# Designing a minibinder for a nucleotidyl transferase domain

The target is a nucleotidyl transferase domain-containing protein from unclassified Candidatus Omnitrophota.

Target sequence: MAKVGKRPFLDISIKYLSRFGFTRIILCTGYQAQDVQDHYRKEKSRIKFLFSRESKPLGTGGALNHARKFVKSSSFFVLNGDSFCPVDYARFFGFHLRNKALASLAVSRVKGAKDYGTILLDQQKRIKGFREKADAAAAYVNAGVYCFDRSVFSFMPKAKKFSLETDLFPTLVNKRFYGFKINKKFFDIGTPERYKKAKKKGWRKF

Starting minibinder: MIRAELLSKREARDKNGNRVLKARIRDEDGKIHIGTIDLTDDNDSALTFIDDDTGEPVEVSFSGFELFIL

In silico complex, binder last:
């Protein structure tokens, strides 16, 4: 997990989320949970931070499923902690409801998506499939922000460890599974190379 | 426009057969409203809620969700 300056990387995401009135944020933390808990326990904020601690890596899907007891609402949001995308959450939720979606992914159009799998959409923005490593043409890629209907848990694999992206999302093709197109940049900071690039582009201003 | 928490929703049809979303919402004062979210408007930026008690349309911005950071 990368850090930005002298604070956890999550500060930038949480600052952005506070603009949309989020009041309950669940941090799905691994074996490094104490540092994260100590930091956000001290935070003076209107946001209630809750913690779902896992003793072993469970993957994105396993982590979410492990934390499912925290879901009280009919719909909820998920973001990946190693990327930042300034999604308009009000529009995203409206899109999700209007489509009566089981799941919606924020998708971003990128040029030369050689490091990303691509998402195939129809004219109604339903997700029709996933391709490994796009060609030269511009393509829609996963921006790391999701909206789910609560019933999504009934579609999850039985395994404790699984990935939302590789083990769940492909099975949702041809269900009520939609791509919410965004025009904004996203920052993938999951490698040192991408972290340096994101800092250079001034993503801290969000 | 009002800010509200979406407590529950279900798909339904109105008397004309149009698809609607029946919903319970809680406003910032804690008051519960039962009504209908209009699904026919393709403007994702604003959602219209029609309160069963008043019949008056109001624009809603939903908040109060759980958000998970993985």
């Amino acid at each position: 997990m990368a850090k930005v300056g002298k604070r956890p990387f999550l500060d930038i995401s949480i600052k952005y989320l506070s603009r949309f009135g989020f009041t309950r944020i669940i941090l799905c933390t691994g074996y490094q949970a104490q540092d994260v808990q100590d930091h956000y326990r001290k935070e003076k904020s209107r946001i209630k931070f809750l913690f779902s601690r896992e003793s072993k890596p469970l993957g994105t899907g396993g982590a979410l499923n492990h934390a499912r007891k925290f879901v009280k609402s009919s719909s909820f949001f998920v973001l990946n902690g190693d990327s930042f995308c300034p999604v308009d959450y009000a529009r995203f939720f409206g899109f999700h409801l209007r489509n009566k979606a089981l799941a919606s992914l924020a998708v971003s159009r990128v040029k030369g998506a050689k490091d990303y799998g691509t998402i195939l959409l129809d004219q109604q923005k339903r997700i029709k499939g996933f391709r490994e490593k796009a060609d030269a043409a511009a393509a829609y890629v996963n921006a790391g922000v999701y909206c789910f209907d609560r019933s999504v848990f009934s579609f999850m694999p039985k395994a404790k460890k699984f990935s939302l992206e590789t083990d769940l999302f492909p099975t949702l093709v041809n269900k009520r599974f939609y791509g919410f197109k965004i025009n904004k940049k996203f920052f993938d900071i999951g490698t040192p190379e991408r972290y340096k690039k994101a800092k250079k582009k001034g993503w801290r201003k969000f | 426009m009002i800010r509200a928490e979406l407590l529950s929703k279900r798909e339904a049809r109105d008397k004309n057969g149009n698809r609607v979303l029946k919903a319970r919402i809680r406003d910032e004062d804690g008051k519960i409203h039962i009504g209908t979210i209009d699904l026919t408007d393709d403007n994702d930026s604003a959602l219209t809620f029609i309160d069963d008690d008043t019949g008056e349309p109001v624009e809603v911005s939903f908040s109060g969700f759980e958000l998970f950071i993985l």

All structures and binding effects described here are computed, and none is measured.

## The C-terminal strand and the contact loops

What happens when the binder takes Gly64Gln and Phe68Arg together? Gly64 only grazes the target, while Phe68, in the C-terminal strand, sits among target Ile26, Leu64, Val71 and Phe76. The candidate is predicted to bind more weakly, so the starting design remains the template on which mutations are made. Gln64 finds no lasting partner, and Arg68 loses the backbone hydrogen bonds to target Phe77 and Leu79. A charge probably suits this greasy site poorly, though the two mutations are not separated.

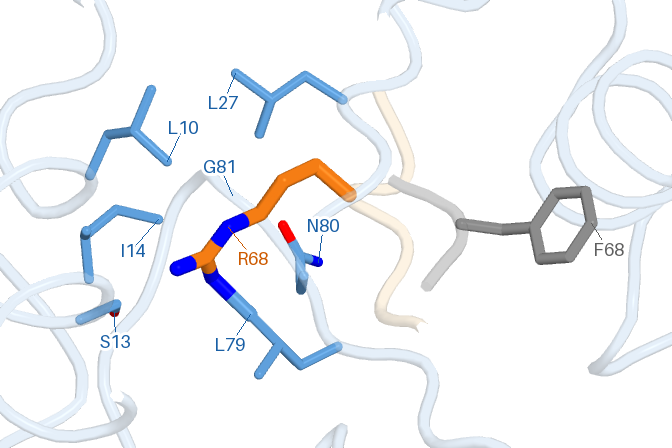
Phe68Arg near target Leu10, Leu27 and Leu79, with the old side chain in gray, the new one in orange and target residues in blue. The close-ups each come from a single predicted structure, whose polar contacts are dashed; a bond that most other predictions lack is treated as absent in the text.

What about Glu66Asp, which shortens a binder loop residue that forms a salt bridge with target Arg24 and leans on Ile26 and Val71? Predicted binding is about the same, and the template stays. Asp66 gives up the packing but keeps the salt bridge and hydrogen bonds, suggesting that the extra length adds little.

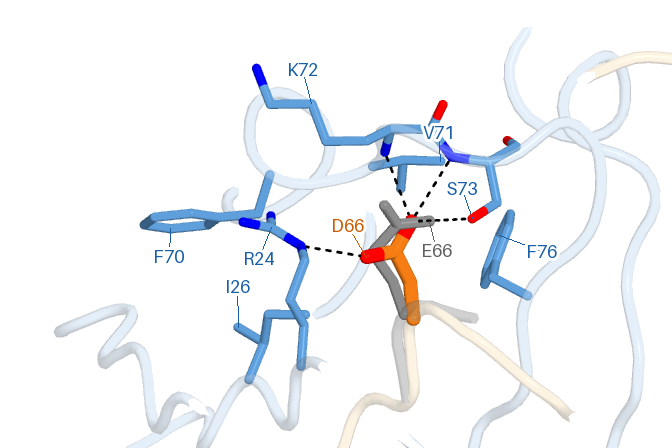
Glu66Asp beside target Arg24, Lys72 and Ser73.

How does lengthening two loop acids, with Asp42Glu and Asp44Glu, affect the binder? Asp42 brushes target Arg98, while Asp44 pairs with that arginine and rests against target Arg91, Gly94 and Phe95. The prediction hardly moves, and neither mutation is kept. Glu42 has no stable contact and Glu44 pairs with target Arg91, so one salt bridge may simply replace another.

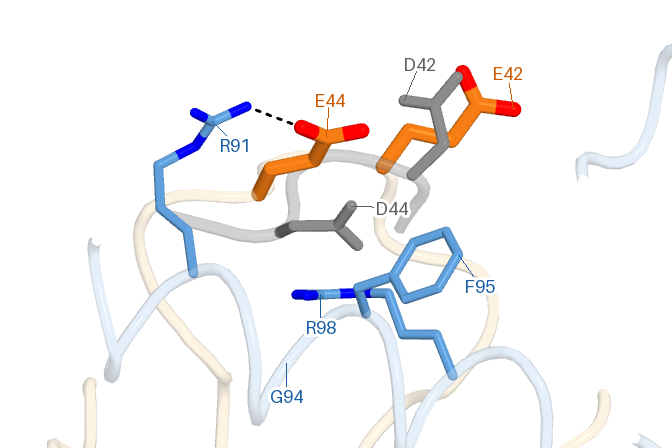
Asp42Glu and Asp44Glu with target Arg91, Phe95 and Arg98.

What if Glu66Trp replaces the binder's partner for target Arg24 with a large ring? This candidate is predicted to bind about as well as the template, which stands. Trp66 lies against target Arg24, Ile26 and Phe70 and keeps the backbone bond to Phe77. The salt bridge appears dispensable.

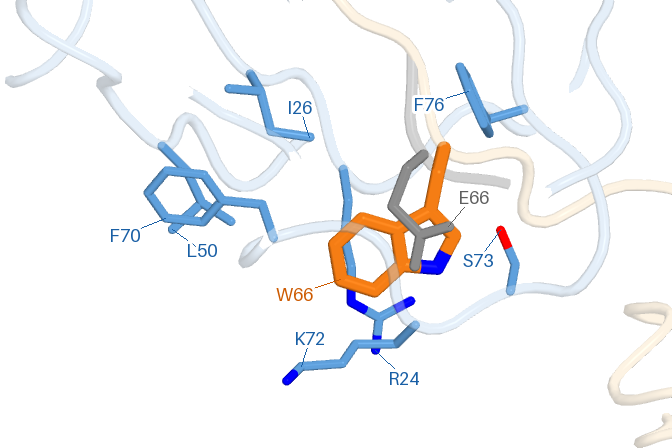
Glu66Trp among target Arg24, Ile26 and Phe70.

What do Lys9Phe and Leu67Arg do together? Binder Lys9 pairs with target Asp149, and binder Leu67 nestles among target Leu17, Phe22, Phe77 and Leu79. The candidate is predicted to bind far more weakly and is dropped. No reliable pose emerges, so new contacts cannot be read. Burying a charge at position 67 is a plausible cause, but the mutation at position 9 may contribute.

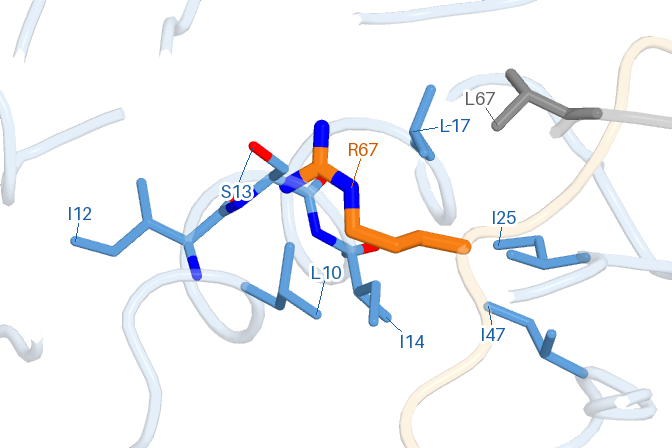
Leu67Arg overlaid on the template's pose, near target Ile14, Leu17 and Ile25.

And Ile37Arg with Leu70Ala? Binder Ile37 has no regular target partner, whereas the terminal Leu70 meets target Cys28, Thr60, Leu64 and Val78 and makes backbone bonds to Leu79 and Gly81. Predicted to bind more weakly, this candidate is set aside. Neither new residue holds a target contact. Alanine is probably too small to anchor the strand's end, although Arg37 cannot be ruled out as a cause.

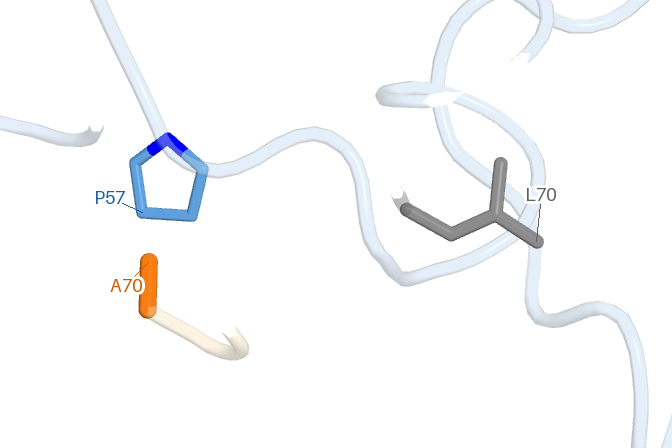
Leu70Ala near target Pro57, with the template overlaid on the new pose.

What follows from removing two binder charges with Arg19Val and Glu66Asn? Arg19 lies near the similarly charged target Lys100, and Glu66 pairs with target Arg24. Predicted binding is essentially unchanged, so the template stays. Val19 touches target Lys100, while Asn66 hydrogen-bonds to the target backbone at Phe70 and Lys72. Either both charges matter little or the effects cancel.

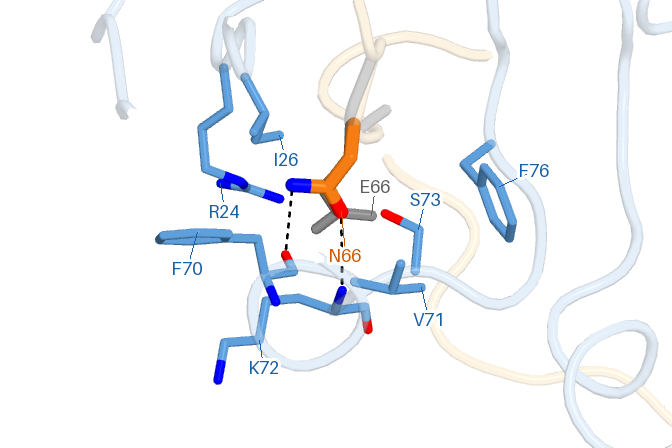
Glu66Asn beside target Arg24, Phe70 and Lys72.

How does Phe68Ile fare, putting a smaller, branched side chain where the binder's ring touches target Ile26, Leu64, Ala67, Phe70 and their neighbors? It is predicted to bind more tightly and becomes the template. Ile68 retains contact with target Ile26, Leu64, Val71 and Phe76, along with its backbone pairing, and binder Phe65 gains backbone bonds to target Gly21 and Thr23. Isoleucine is hydrophobic and favors strands, which may help this segment settle.

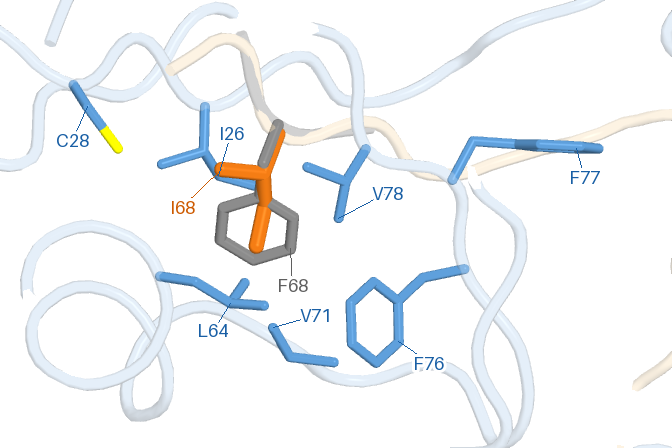
Phe68Ile among target Ile26, Leu64, Val71 and Phe76.

What if Glu66Ala trims away the binder side chain that reaches target Arg24, Lys72 and Ser73? The prediction stays level, and the template keeps glutamate. The pose shifts: Ala66 touches target Phe22 and makes backbone bonds to Arg24 and Ile26, while binder Glu5 takes over the salt bridge. That rearrangement may make up for the lost contacts.

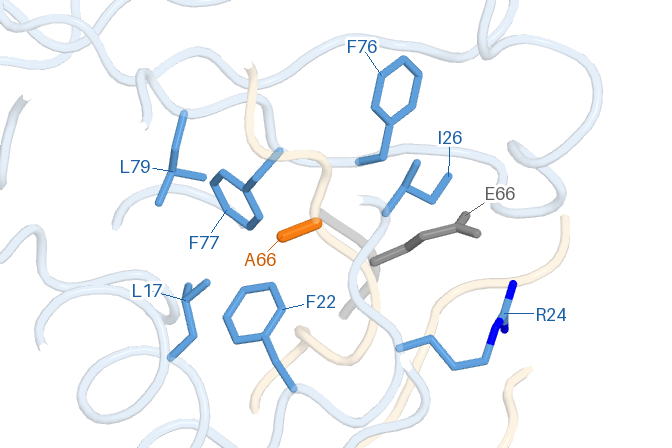
Glu66Ala with target Phe22, Arg24 and Ile26.

## The N-terminal strand and the central loop

What comes of Arg3Ala with Leu47Gln? Binder Arg3 skims target Phe20 and Gly21, and binder Leu47 rests on a target helix at Gly94. The candidate is predicted to bind more weakly and is not kept. Ala3 has no lasting contact, and Gln47 only brushes the helix. Losing a hydrophobic contact at position 47 could explain this, but either mutation may be responsible.

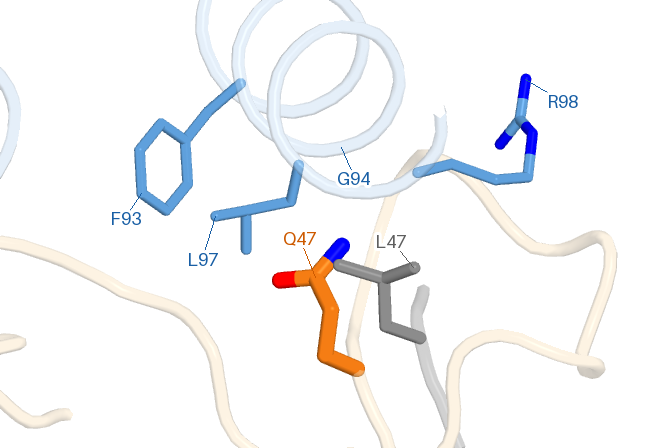
Leu47Gln facing target Phe93, Gly94 and Leu97.

What comes of Arg3Tyr with Lys9Thr? Both sit in the binder's first strand, where Arg3 skims target Phe20 and Lys9 meets target Leu97 and Asp149. This candidate is predicted to bind more tightly, and both mutations enter the template. Tyr3 lies against target Phe20 and hydrogen-bonds to the backbone of target Arg19. Thr9 loses contact, while binder Glu11 gains a salt bridge to target Lys100. Tyrosine's ring and hydroxyl plausibly suit this spot, but the credit belongs to the pair.

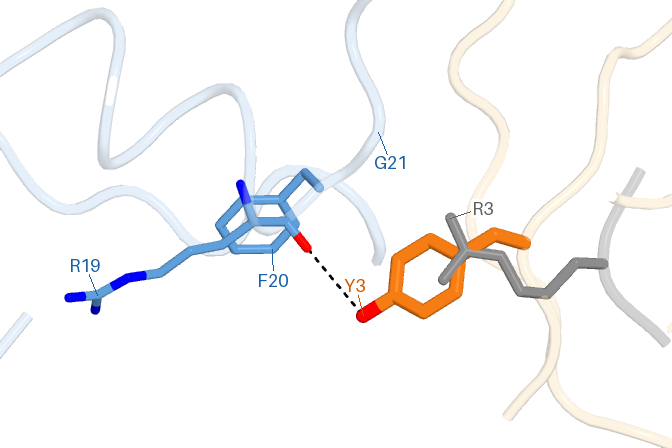
Arg3Tyr beside target Arg19, Phe20 and Gly21.

Does Thr40Ser matter, at a binder loop position with no persistent target contact? Predicted binding is about the same, and threonine stays. Ser40 has no partner either, so the missing methyl group probably plays little part at the interface.

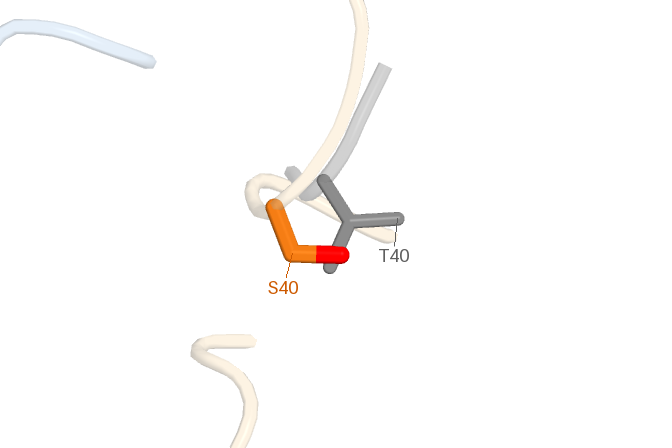
Thr40Ser, with no target residue close enough to show.

## The loop before the C-terminal strand, and the interface rim

What happens with Ser63Asp and Phe65Leu? Binder Ser63 hydrogen-bonds to the backbone of target Gly21, and binder Phe65 sits among the rings of target Phe22, Phe77 and Phe93. The candidate is predicted to bind far more weakly, so the template stands. Asp63 gains a salt bridge to target Arg46 and Leu65 gains backbone bonds, but Leu65 does not reach target Phe77, and binder Tyr3 loses its contacts. The new polar bonds may be a poor trade for aromatic packing, though neither mutation is tested alone.

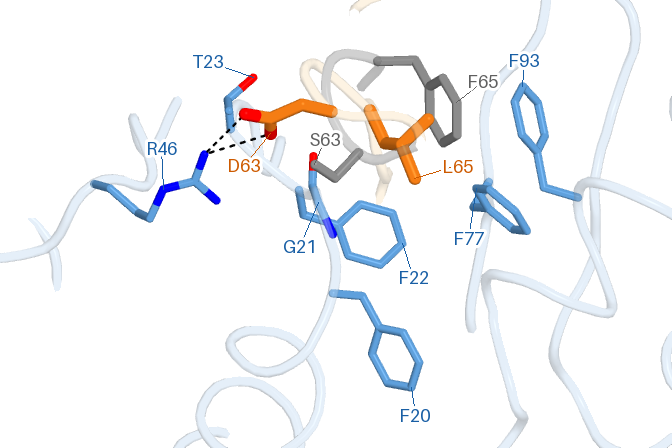
Ser63Asp and Phe65Leu with target Phe22, Arg46, Phe77 and Phe93.

What if Thr9Lys restores the original lysine alongside Asp38Ile? Binder Thr9 has no regular partner, and binder Asp38 only grazes target Arg98. Predicted to bind far more weakly, the candidate is discarded. Lys9 brushes target Lys100 without regaining its old salt bridge, and Ile38 holds no contact. Binder Tyr3 loses target Phe20, which binder Phe62 now meets. This hints at a rearrangement, but contacts at the mutated positions do not explain so large a loss.

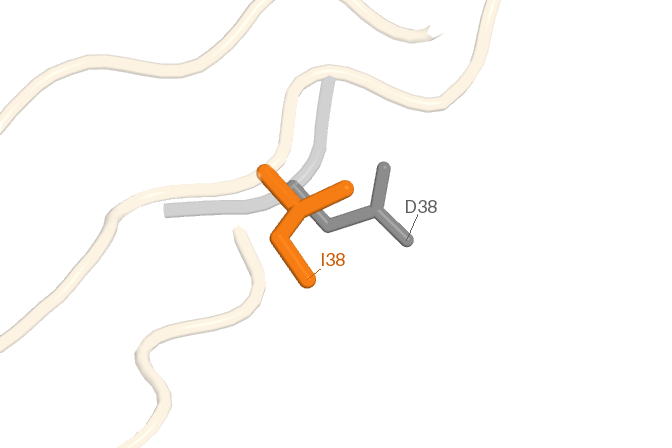
Asp38Ile, with the template overlaid on the new pose and no target residue close enough to show.

What does Gly64Tyr do, adding a ring where the binder loop lightly touches target Arg24 and Ser73? The candidate is predicted to bind far more weakly, and glycine stays. Tyr64 makes only glancing contact with target Gly21, Thr23 and Arg46. The loop may need a backbone shape that glycine adopts easily, which would also fit the earlier candidate carrying Gln64.

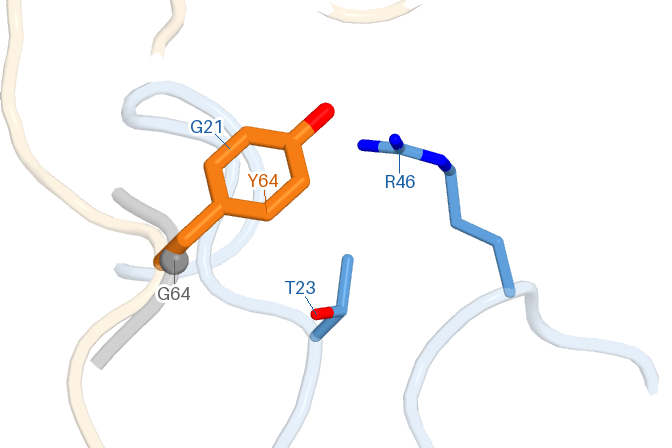
Gly64Tyr near target Gly21, Thr23 and Arg46.

## The whole interface

The best design carries Arg3Tyr, Lys9Thr and Phe68Ile. It is predicted to bind far more tightly than the starting design, with a confidently modelled interface.

Final sequence: MIYAELLSTREARDKNGNRVLKARIRDEDGKIHIGTIDLTDDNDSALTFIDDDTGEPVEVSFSGFELIIL

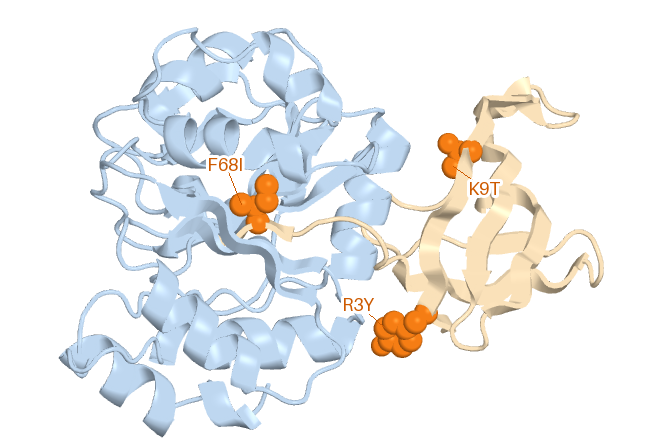
The final complex, with the target in pale blue, the binder in pale orange and the mutated side chains as orange spheres.

So what does this target want? The predictions favor a hydrophobic binder strand at positions 67 to 70, pairing its backbone with target Arg24 to Cys28 on one side and Phe77 to Gly81 on the other. They favor leucine at 67 and 70, and isoleucine over phenylalanine at 68. Binder Ile69 is well packed but untested. Around that strand, they favor glycine at binder position 64 and, on evidence from paired mutations, Ser63 with an aromatic Phe65, a hydrophobic Leu47, and Tyr3 together with Thr9. Position 66 tolerates acidic, neutral, small and bulky residues despite its many contacts. The changes to avoid appear to be charging the strand's hydrophobic positions, shrinking its terminal anchor, replacing the loop glycine, and combining Thr9Lys with Asp38Ile.